# Substitutions in a minibinder against a PemK-like protein

A loop proline, flanked by an asparagine and a tyrosine, marked the middle of the binding site on this PemK-like protein from Cyanophyceae. Two leucines lay along the same loop, with a short strand and several acidic side chains nearby. The starting design, a 76-residue minibinder, met this surface mainly through its first helix.

Target sequence: MKVKQREIILINFPFSDLTGTKVRPALVISNDNYNQTNLDAVVLAITSNLSLNPYKIIIESQDLQRGSLPVQSAIRVDKPFSILQSKVLKIQAKVTPEILQEVKLIIQELLG

Starting design: QLSPAFIKHLAKYLARQALLIAAAVKNGEIKDPEEWQKIMRGNLAFYKAMKKKFSPEQQEELEKAFAKAAEILKQQ

A model of the two together, with the target as the first chain:
């Protein structure tokens, strides 16, 4: 299965013991050409943690082009990582193009 | 110097976060008053430090969101 940019995927995480689950959501930010030609995808972590972090994007229902999220969720733009696409369990949702533009803006701020 | 676009993001973020914290307290997802009070104090301190970077319209919208969150929290 090849993921697409702006998809929110559920991935199997090896270090989720404290939550009692190993499944975590993440936002695909690598473009579709990258995803088609690589085993990996580049993603941003998604959290339900409510602590202040100006590099988070809080997702509401209007921010989803399709699908839904069962709990309050924020994209951690300051937490990029690569995953093997074989670790993707499900495509849960897809954010709007406007959310992707916000991600790009926040990455620019993060980089200085 | 922060871009106007990033300032707009911060305004949206702070408003949404205040209302999410209030909802989480109301729903029993945050039970410890010290925990949510500390988070809200941090949010207010951050807003006060950044206030002059927001437009008057953004300030008004943020303060409405904070007031709504405070109303919900007062009833807990």
């Amino acid at each position: 299965m090849k993921v697409k940019q702006r998809e929110i995927i559920l991935i199997n995480f090896p270090f989720s013991d404290l939550t009692g689950t190993k499944v975590r959501p993440a936002l695909v930010i690598s473009n579709d050409n990258y995803n088609q030609t690589n085993l990996d995808a580049v993603v941003l972590a998604i959290t339900s943690n409510l602590s202040l972090n100006p590099y988070k994007i809080i997702i509401e229902s209007q921010d989803l082009q399709r699908g839904s999220l069962p709990v309050q969720s924020a994209i951690r733009v300051d937490k990029p990582f690569s995953i093997l696409q074989s670790k993707v369990l499900k495509i849960q949702a897809k954010v709007t193009p406007e959310i992707l533009q916000e991600v790009k803006l926040i990455i620019q701020e993060l980089l200085g | 110097q922060l871009s106007p676009a990033f300032i707009k993001h911060l305004a949206k973020y702070l408003a949404r976060q205040a209302l999410l914290i209030a909802a989480a307290v109301k729903n029993g997802e945050i039970k410890d008053p010290e925990e949510w009070q500390k988070i809200m104090r941090g949010n207010l301190a951050f807003y006060k430090a950044m206030k002059k970077k927001f437009s008057p319209e953004q300030q008004e919208e943020l303060e409405k969101a904070f007031a709504k969150a405070a109303e919900i929290l007062k009833q807990q």

All structures and binding effects described here were computed, and confirming them would take experiments.

## 1. Aspartate in place of Glu29

Aspartate in place of the binder's Glu29 left predicted binding about the same. The glutamate, in a loop, had only grazed target Gln72, and the shorter acid made no lasting contact, so there was apparently little to lose. The starting design was retained.

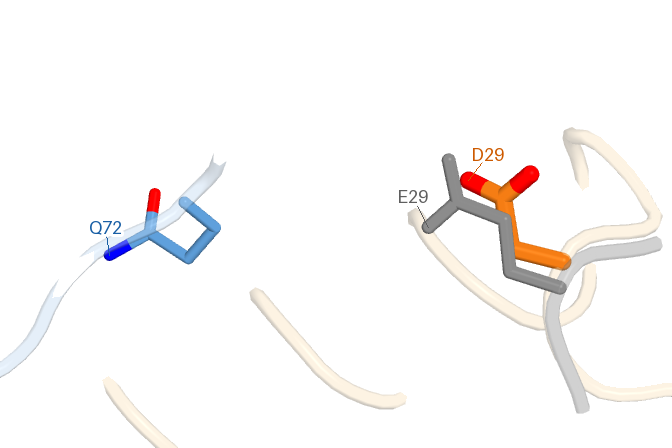
Aspartate (orange) in place of Glu29 (gray), with target Gln72 (blue). Only one of the repeated predictions is pictured each time, with dashes for its possible hydrogen bonds; the discussion ignores those that don't recur across predictions.

## 2. Lysine in place of Arg16

With lysine in place of Arg16 in its first helix, the binder was predicted to bind more weakly. Arginine had hydrogen-bonded to the backbone of target Ile58 and formed salt bridges with Glu60 and Asp63. Lysine kept the packing against Ile58 and Glu60, but of those polar links only the Glu60 bridge survived. Binder His9 also lost its hydrogen bond to target Glu102. A single amine probably could not serve as many partners as arginine's branched tip, and Arg16 stayed.

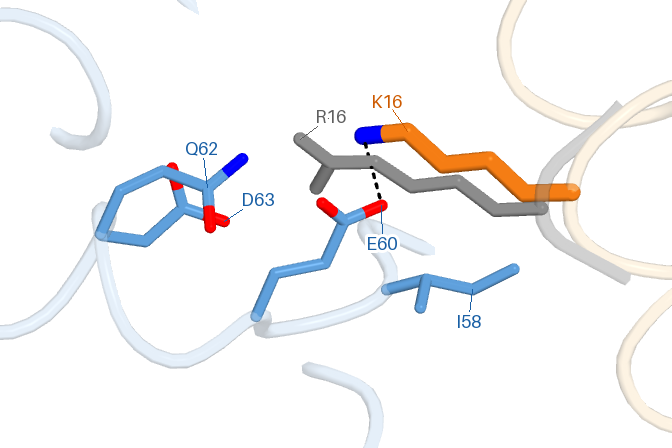
Lysine in place of Arg16, with target Ile58, Glu60, Gln62 and Asp63.

## 3. Glutamate in place of Ala5

Glutamate in place of Ala5, early in the binder's first helix, came out behind in the prediction and was dropped. Both side chains rested on target Leu105, so the contacts did not explain the difference. One possibility was repulsion from Glu102 and Glu109 on the same target helix.

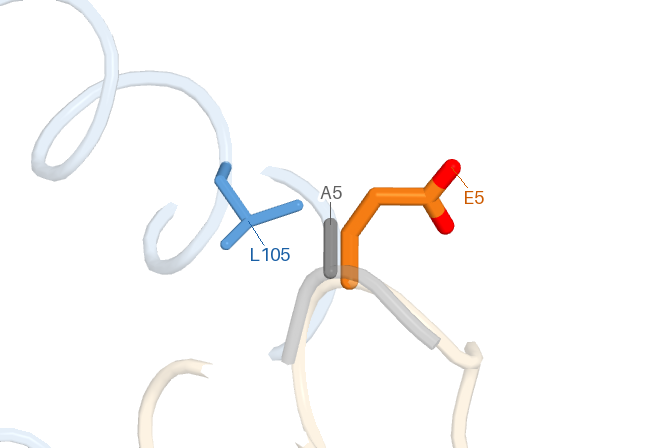
Glutamate in place of Ala5, with target Leu105.

## 4. Alanine in place of Leu20

Alanine in place of the binder's Leu20 was predicted to bind more tightly, giving a new best design so far. From the first helix, leucine had reached target Leu50, Ile58 and Gln72, whereas alanine touched only Leu50. Binder Tyr13 also lost a hydrogen bond to the backbone of target Ser51. These losses did not account for the gain, though the branched leucine may have fitted awkwardly.

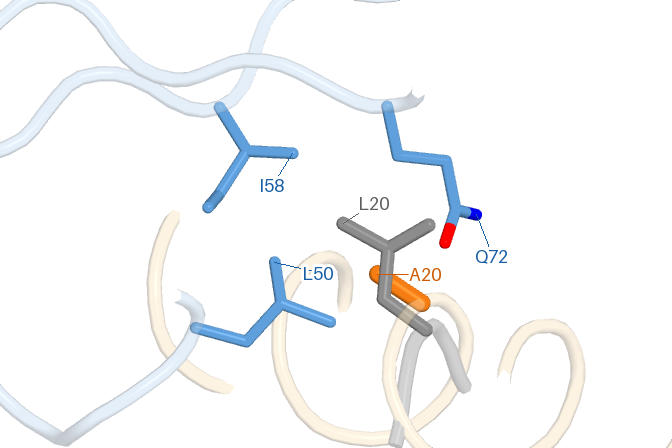
Alanine in place of Leu20, with target Leu50, Ile58 and Gln72.

## 5. Glutamate in place of Tyr13

Glutamate in place of the binder's Tyr13 came out far behind in the prediction and was discarded. The tyrosine, midway along the first helix, had lain against target Leu52, Asn53, Pro54, Lys56 and Ile58 and hydrogen-bonded to the Asn53 backbone. The variant could not be placed reliably on the target, suggesting that the broad ring was an anchor that a small acid could not replace.

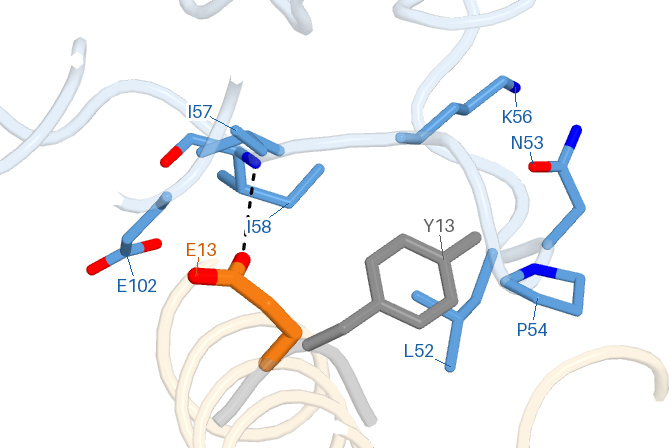
Glutamate in place of Tyr13, with target residues including Leu52, Asn53, Pro54, Lys56 and Ile58.

## 6. Arginine in place of Phe6

A binder with arginine in place of Phe6 was predicted to bind much more weakly. This first-helix phenylalanine had nestled among target Tyr55, Leu105, Ile106 and Glu109, and with arginine no dependable binding arrangement emerged. The largely hydrophobic patch probably suited a charged group poorly, even with Glu109 nearby. Phe6 was kept.

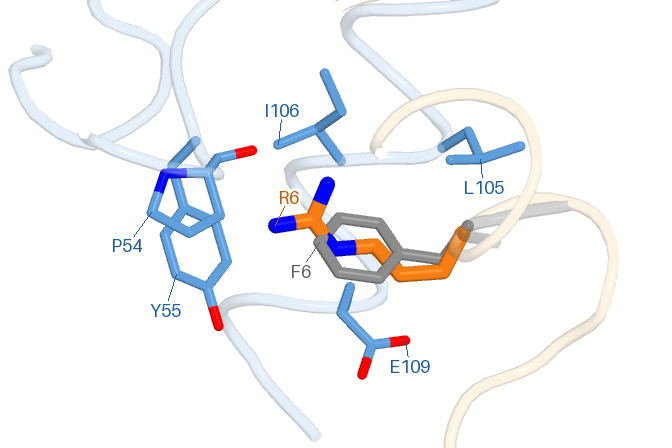
Arginine in place of Phe6, overlaid on the earlier design's pose, with target Pro54, Tyr55, Leu105, Ile106 and Glu109.

## 7. Phenylalanine in place of Ile21

Phenylalanine in place of Ile21, in the binder's first helix, came out behind in the prediction and was set aside. Isoleucine had packed against target Leu50, which the ring only brushed. Binder Ala20 also lost contact with Leu50, as did binder Ile39 with target Ser51, so the larger side chain may have held the loop away.

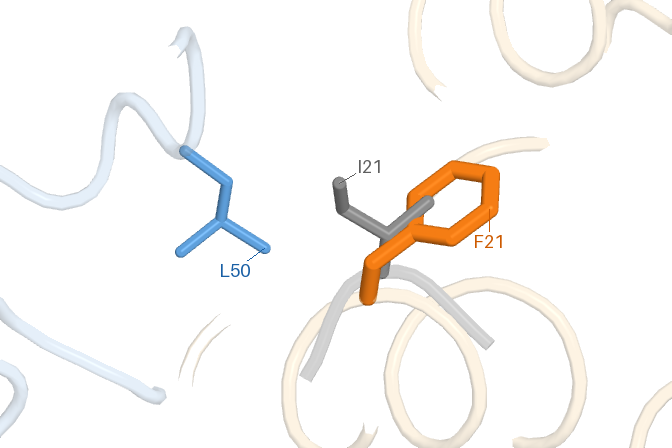
Phenylalanine in place of Ile21, with target Leu50.

## 8. Valine in place of Arg16

Valine in place of the binder's Arg16 put the design far behind in the prediction. Valine still touched target Ile58 and Glu60, but the backbone hydrogen bond and both salt bridges were gone, and binder Ala20 shifted from target Leu50 to Gln72. Together with the milder loss for lysine, this suggested that both charge and hydrogen bonding mattered. Arginine remained.

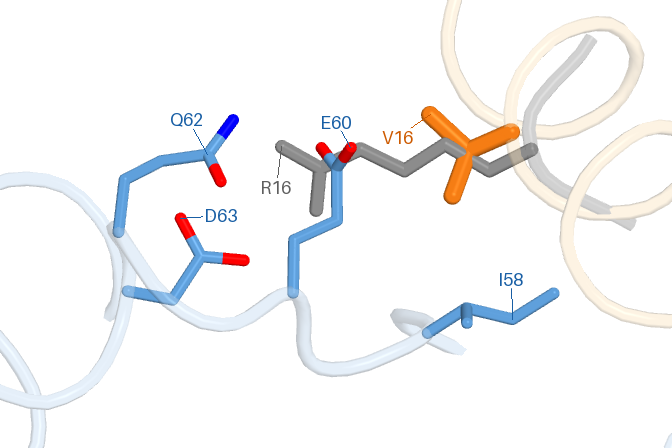
Valine in place of Arg16, with target Ile58, Glu60, Gln62 and Asp63.

## 9. Aspartate in place of Gln17

With aspartate in place of Gln17, the binder was predicted to bind far more weakly. Glutamine had extended from the first helix to hydrogen-bond with the backbone of target Leu50 and lean on Ile58. Aspartate scarcely reached either, probably because it is shorter, and it lacks an amide to donate a hydrogen bond. The substitution was dropped.

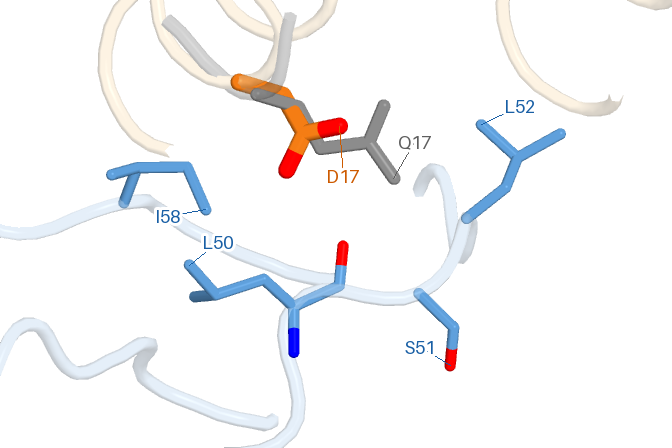
Aspartate in place of Gln17, with target Leu50, Ser51, Leu52 and Ile58.

## 10. Histidine in place of Phe6

Histidine in place of the binder's Phe6 came out far behind in the prediction and was not kept. It retained contact with target Glu109 but lost Tyr55, Leu105 and Ile106, while binder Ile39 gained a contact with target Leu50. A smaller, more polar ring appeared unable to supply the hydrophobic packing.

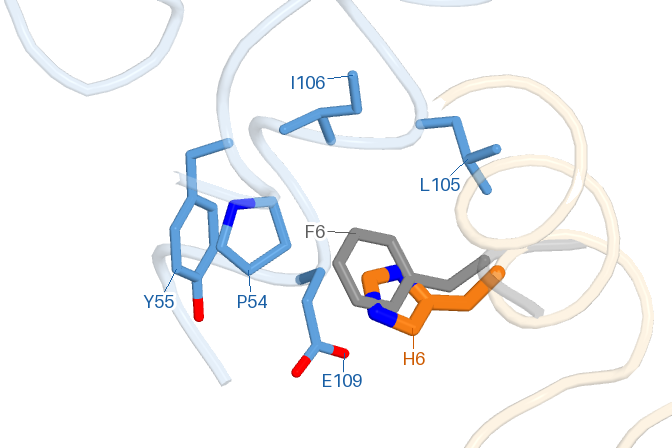
Histidine in place of Phe6, with target Pro54, Tyr55, Leu105, Ile106 and Glu109.

## 11. Arginine in place of Ala20

Arginine in place of the binder's Ala20 came out about level in the prediction, so alanine stayed. Arginine reached target Ile58 and Gln72 as well as Leu50, but brought its positive charge near target Lys56. Elsewhere, binder Ile30 met target Leu50 and binder Ile39 left target Ser51. Added packing and repulsion may have cancelled, and size alone did not seem to govern this position.

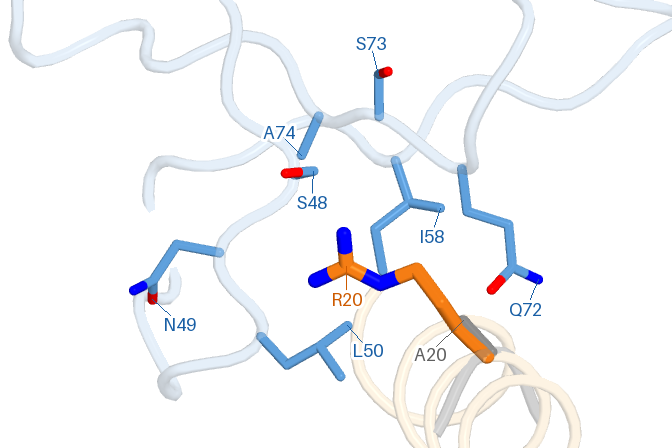
Arginine in place of Ala20, with target residues including Leu50, Ile58 and Gln72.

## 12. Glutamate in place of Ala23

With glutamate in place of Ala23, late in its first helix, the binder was predicted to bind more tightly, and the substitution was carried forward. Glutamate lay against target Gln72, which alanine had hardly reached. Binder Ala20 moved from target Leu50 to Gln72, binder Ala24 joined it there, and binder Glu29 met target Val71. The gain plausibly came from closer seating against this target loop.

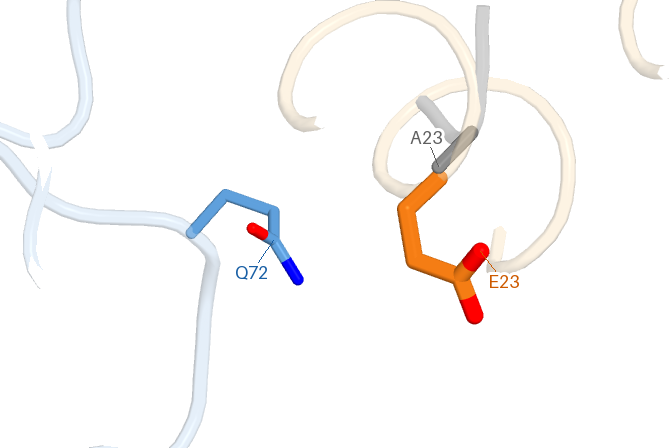
Glutamate in place of Ala23, with target Gln72.

## 13. Glutamate in place of Tyr13

Glutamate in place of Tyr13, now in the binder carrying Glu23, was again predicted to bind much more weakly. Tyrosine had held the same contacts around target Pro54, including the Asn53 backbone hydrogen bond, and without it the binder's placement was once more uncertain. The added packing at target Gln72 apparently could not compensate, and Tyr13 stayed.

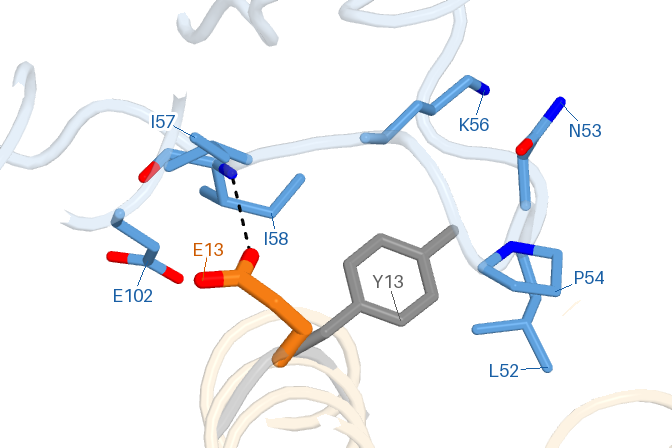
Glutamate in place of Tyr13, with target residues including Asn53, Pro54, Lys56 and Ile58.

## 14. Methionine in place of Ile39

Methionine in place of Ile39, in the binder's second helix, came out ahead in the prediction and joined the best design so far. Both residues packed against target Leu50 and Ser51, while binder Gln17 gained a contact with target Leu52. The flexible, unbranched methionine may have conformed better to the loop.

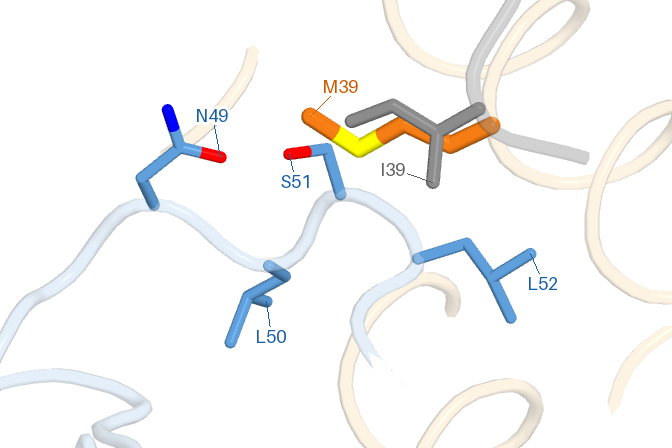
Methionine in place of Ile39, with target Asn49, Leu50, Ser51 and Leu52.

## 15. Methionine in place of Phe6

Methionine in place of the binder's Phe6 made little difference to predicted binding, and phenylalanine was retained. By this stage the ring touched target Tyr55 and Glu109. Methionine kept both and added Pro54, which binder Tyr13 ceased to touch, while binder Ser3 gained a hydrogen bond to target Glu109. Set beside arginine and histidine, this suggested that hydrophobic bulk mattered more than aromaticity.

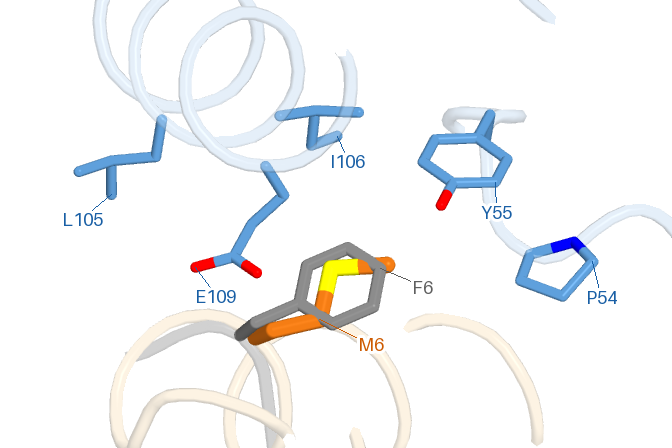
Methionine in place of Phe6, with target Pro54, Tyr55, Leu105, Ile106 and Glu109.

## 16. Glutamate in place of Met39

A binder with glutamate in place of Met39 was predicted to bind far more weakly. Glutamate kept the contact with target Ser51 and hydrogen-bonded to the Leu52 backbone, but gave up Leu50. Binder Ala20 traded its packing on target Gln72 for a backbone hydrogen bond, and binder Ala24 and Glu29 lost their packing on target Gln72 and Val71, respectively. The new hydrogen bonds probably could not repay the lost packing, so Met39 stayed.

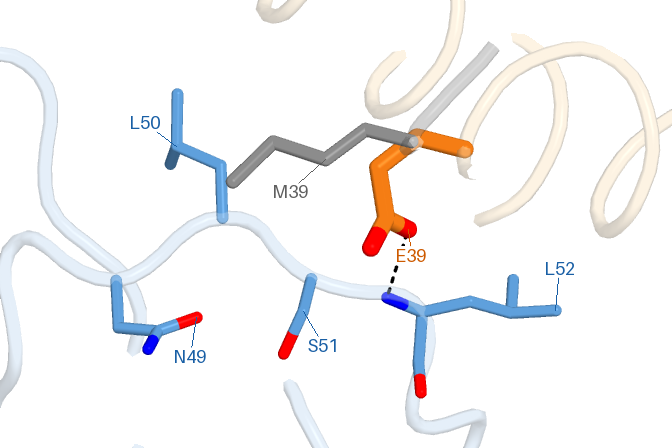
Glutamate in place of Met39, with target Asn49, Leu50, Ser51 and Leu52.

## 17. Serine in place of Glu23

Serine in place of the binder's Glu23 came out roughly even in the prediction, and glutamate was kept. Both touched target Gln72, which suggested that the earlier gain at this position did not depend on a negative charge.

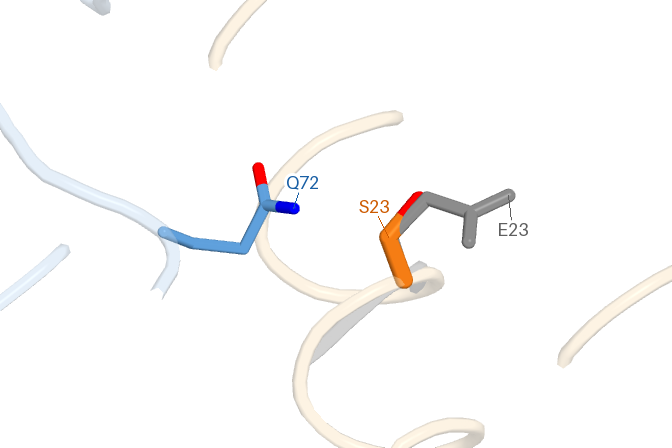
Serine in place of Glu23, with target Gln72.

## 18. Alanine in place of Ser3

With alanine in place of the binder's Ser3, predicted binding was essentially unchanged. The serine, in the loop before the first helix, had only skimmed target Glu109, and alanine made no persistent contact. The position seemed to contribute little, and serine remained.

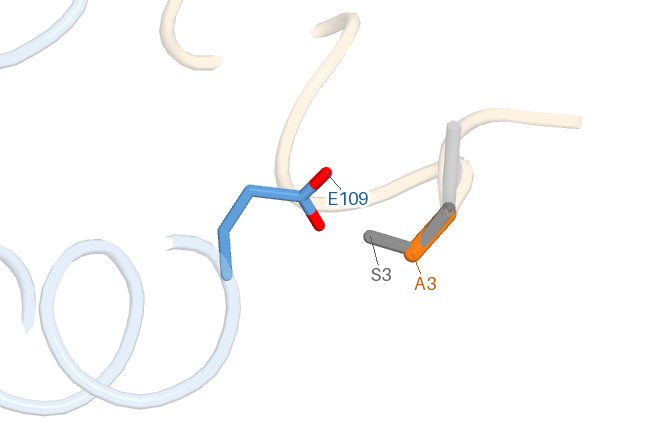
Alanine in place of Ser3, with target Glu109.

## The best design overall

The design from trial 14 was the best overall and was predicted to bind far more tightly than the start, with a confidently modelled interface. It carried alanine in place of Leu20, glutamate in place of Ala23 and methionine in place of Ile39.

Final design: QLSPAFIKHLAKYLARQALAIAEAVKNGEIKDPEEWQKMMRGNLAFYKAMKKKFSPEQQEELEKAFAKAAEILKQQ

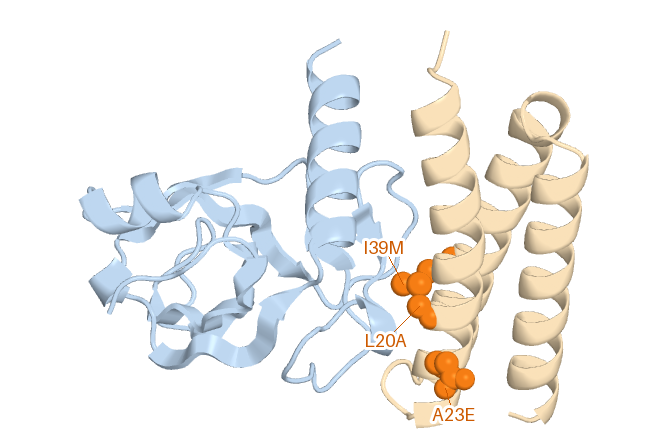
The final complex, with the target in pale blue, the binder in pale orange and the side chains that differ from the start as orange spheres.

## What the predictions favored

Four positions on the binder's first helix carried the predicted interface. Position 6 called for a large hydrophobic side chain, phenylalanine or methionine, beside target Tyr55. Binder Tyr13 supplied a ring and a hydrogen bond at the target's Pro54 loop. Binder Arg16 engaged target Glu60, Asp63 and the Ile58 backbone, and binder Gln17 reached the backbone of target Leu50.

Around that core, the predictions favored isoleucine at binder position 21 and methionine at 39, both against target Leu50. Near target Gln72, they preferred alanine to leucine at binder position 20, with arginine tolerated, and glutamate or serine at 23. Binder loop positions 3 and 29 accepted the small changes tried.

The predictions argued against acids at binder positions 5, 13, 17 and 39, arginine or histidine at 6, lysine or valine at 16, and a bulky ring at 21.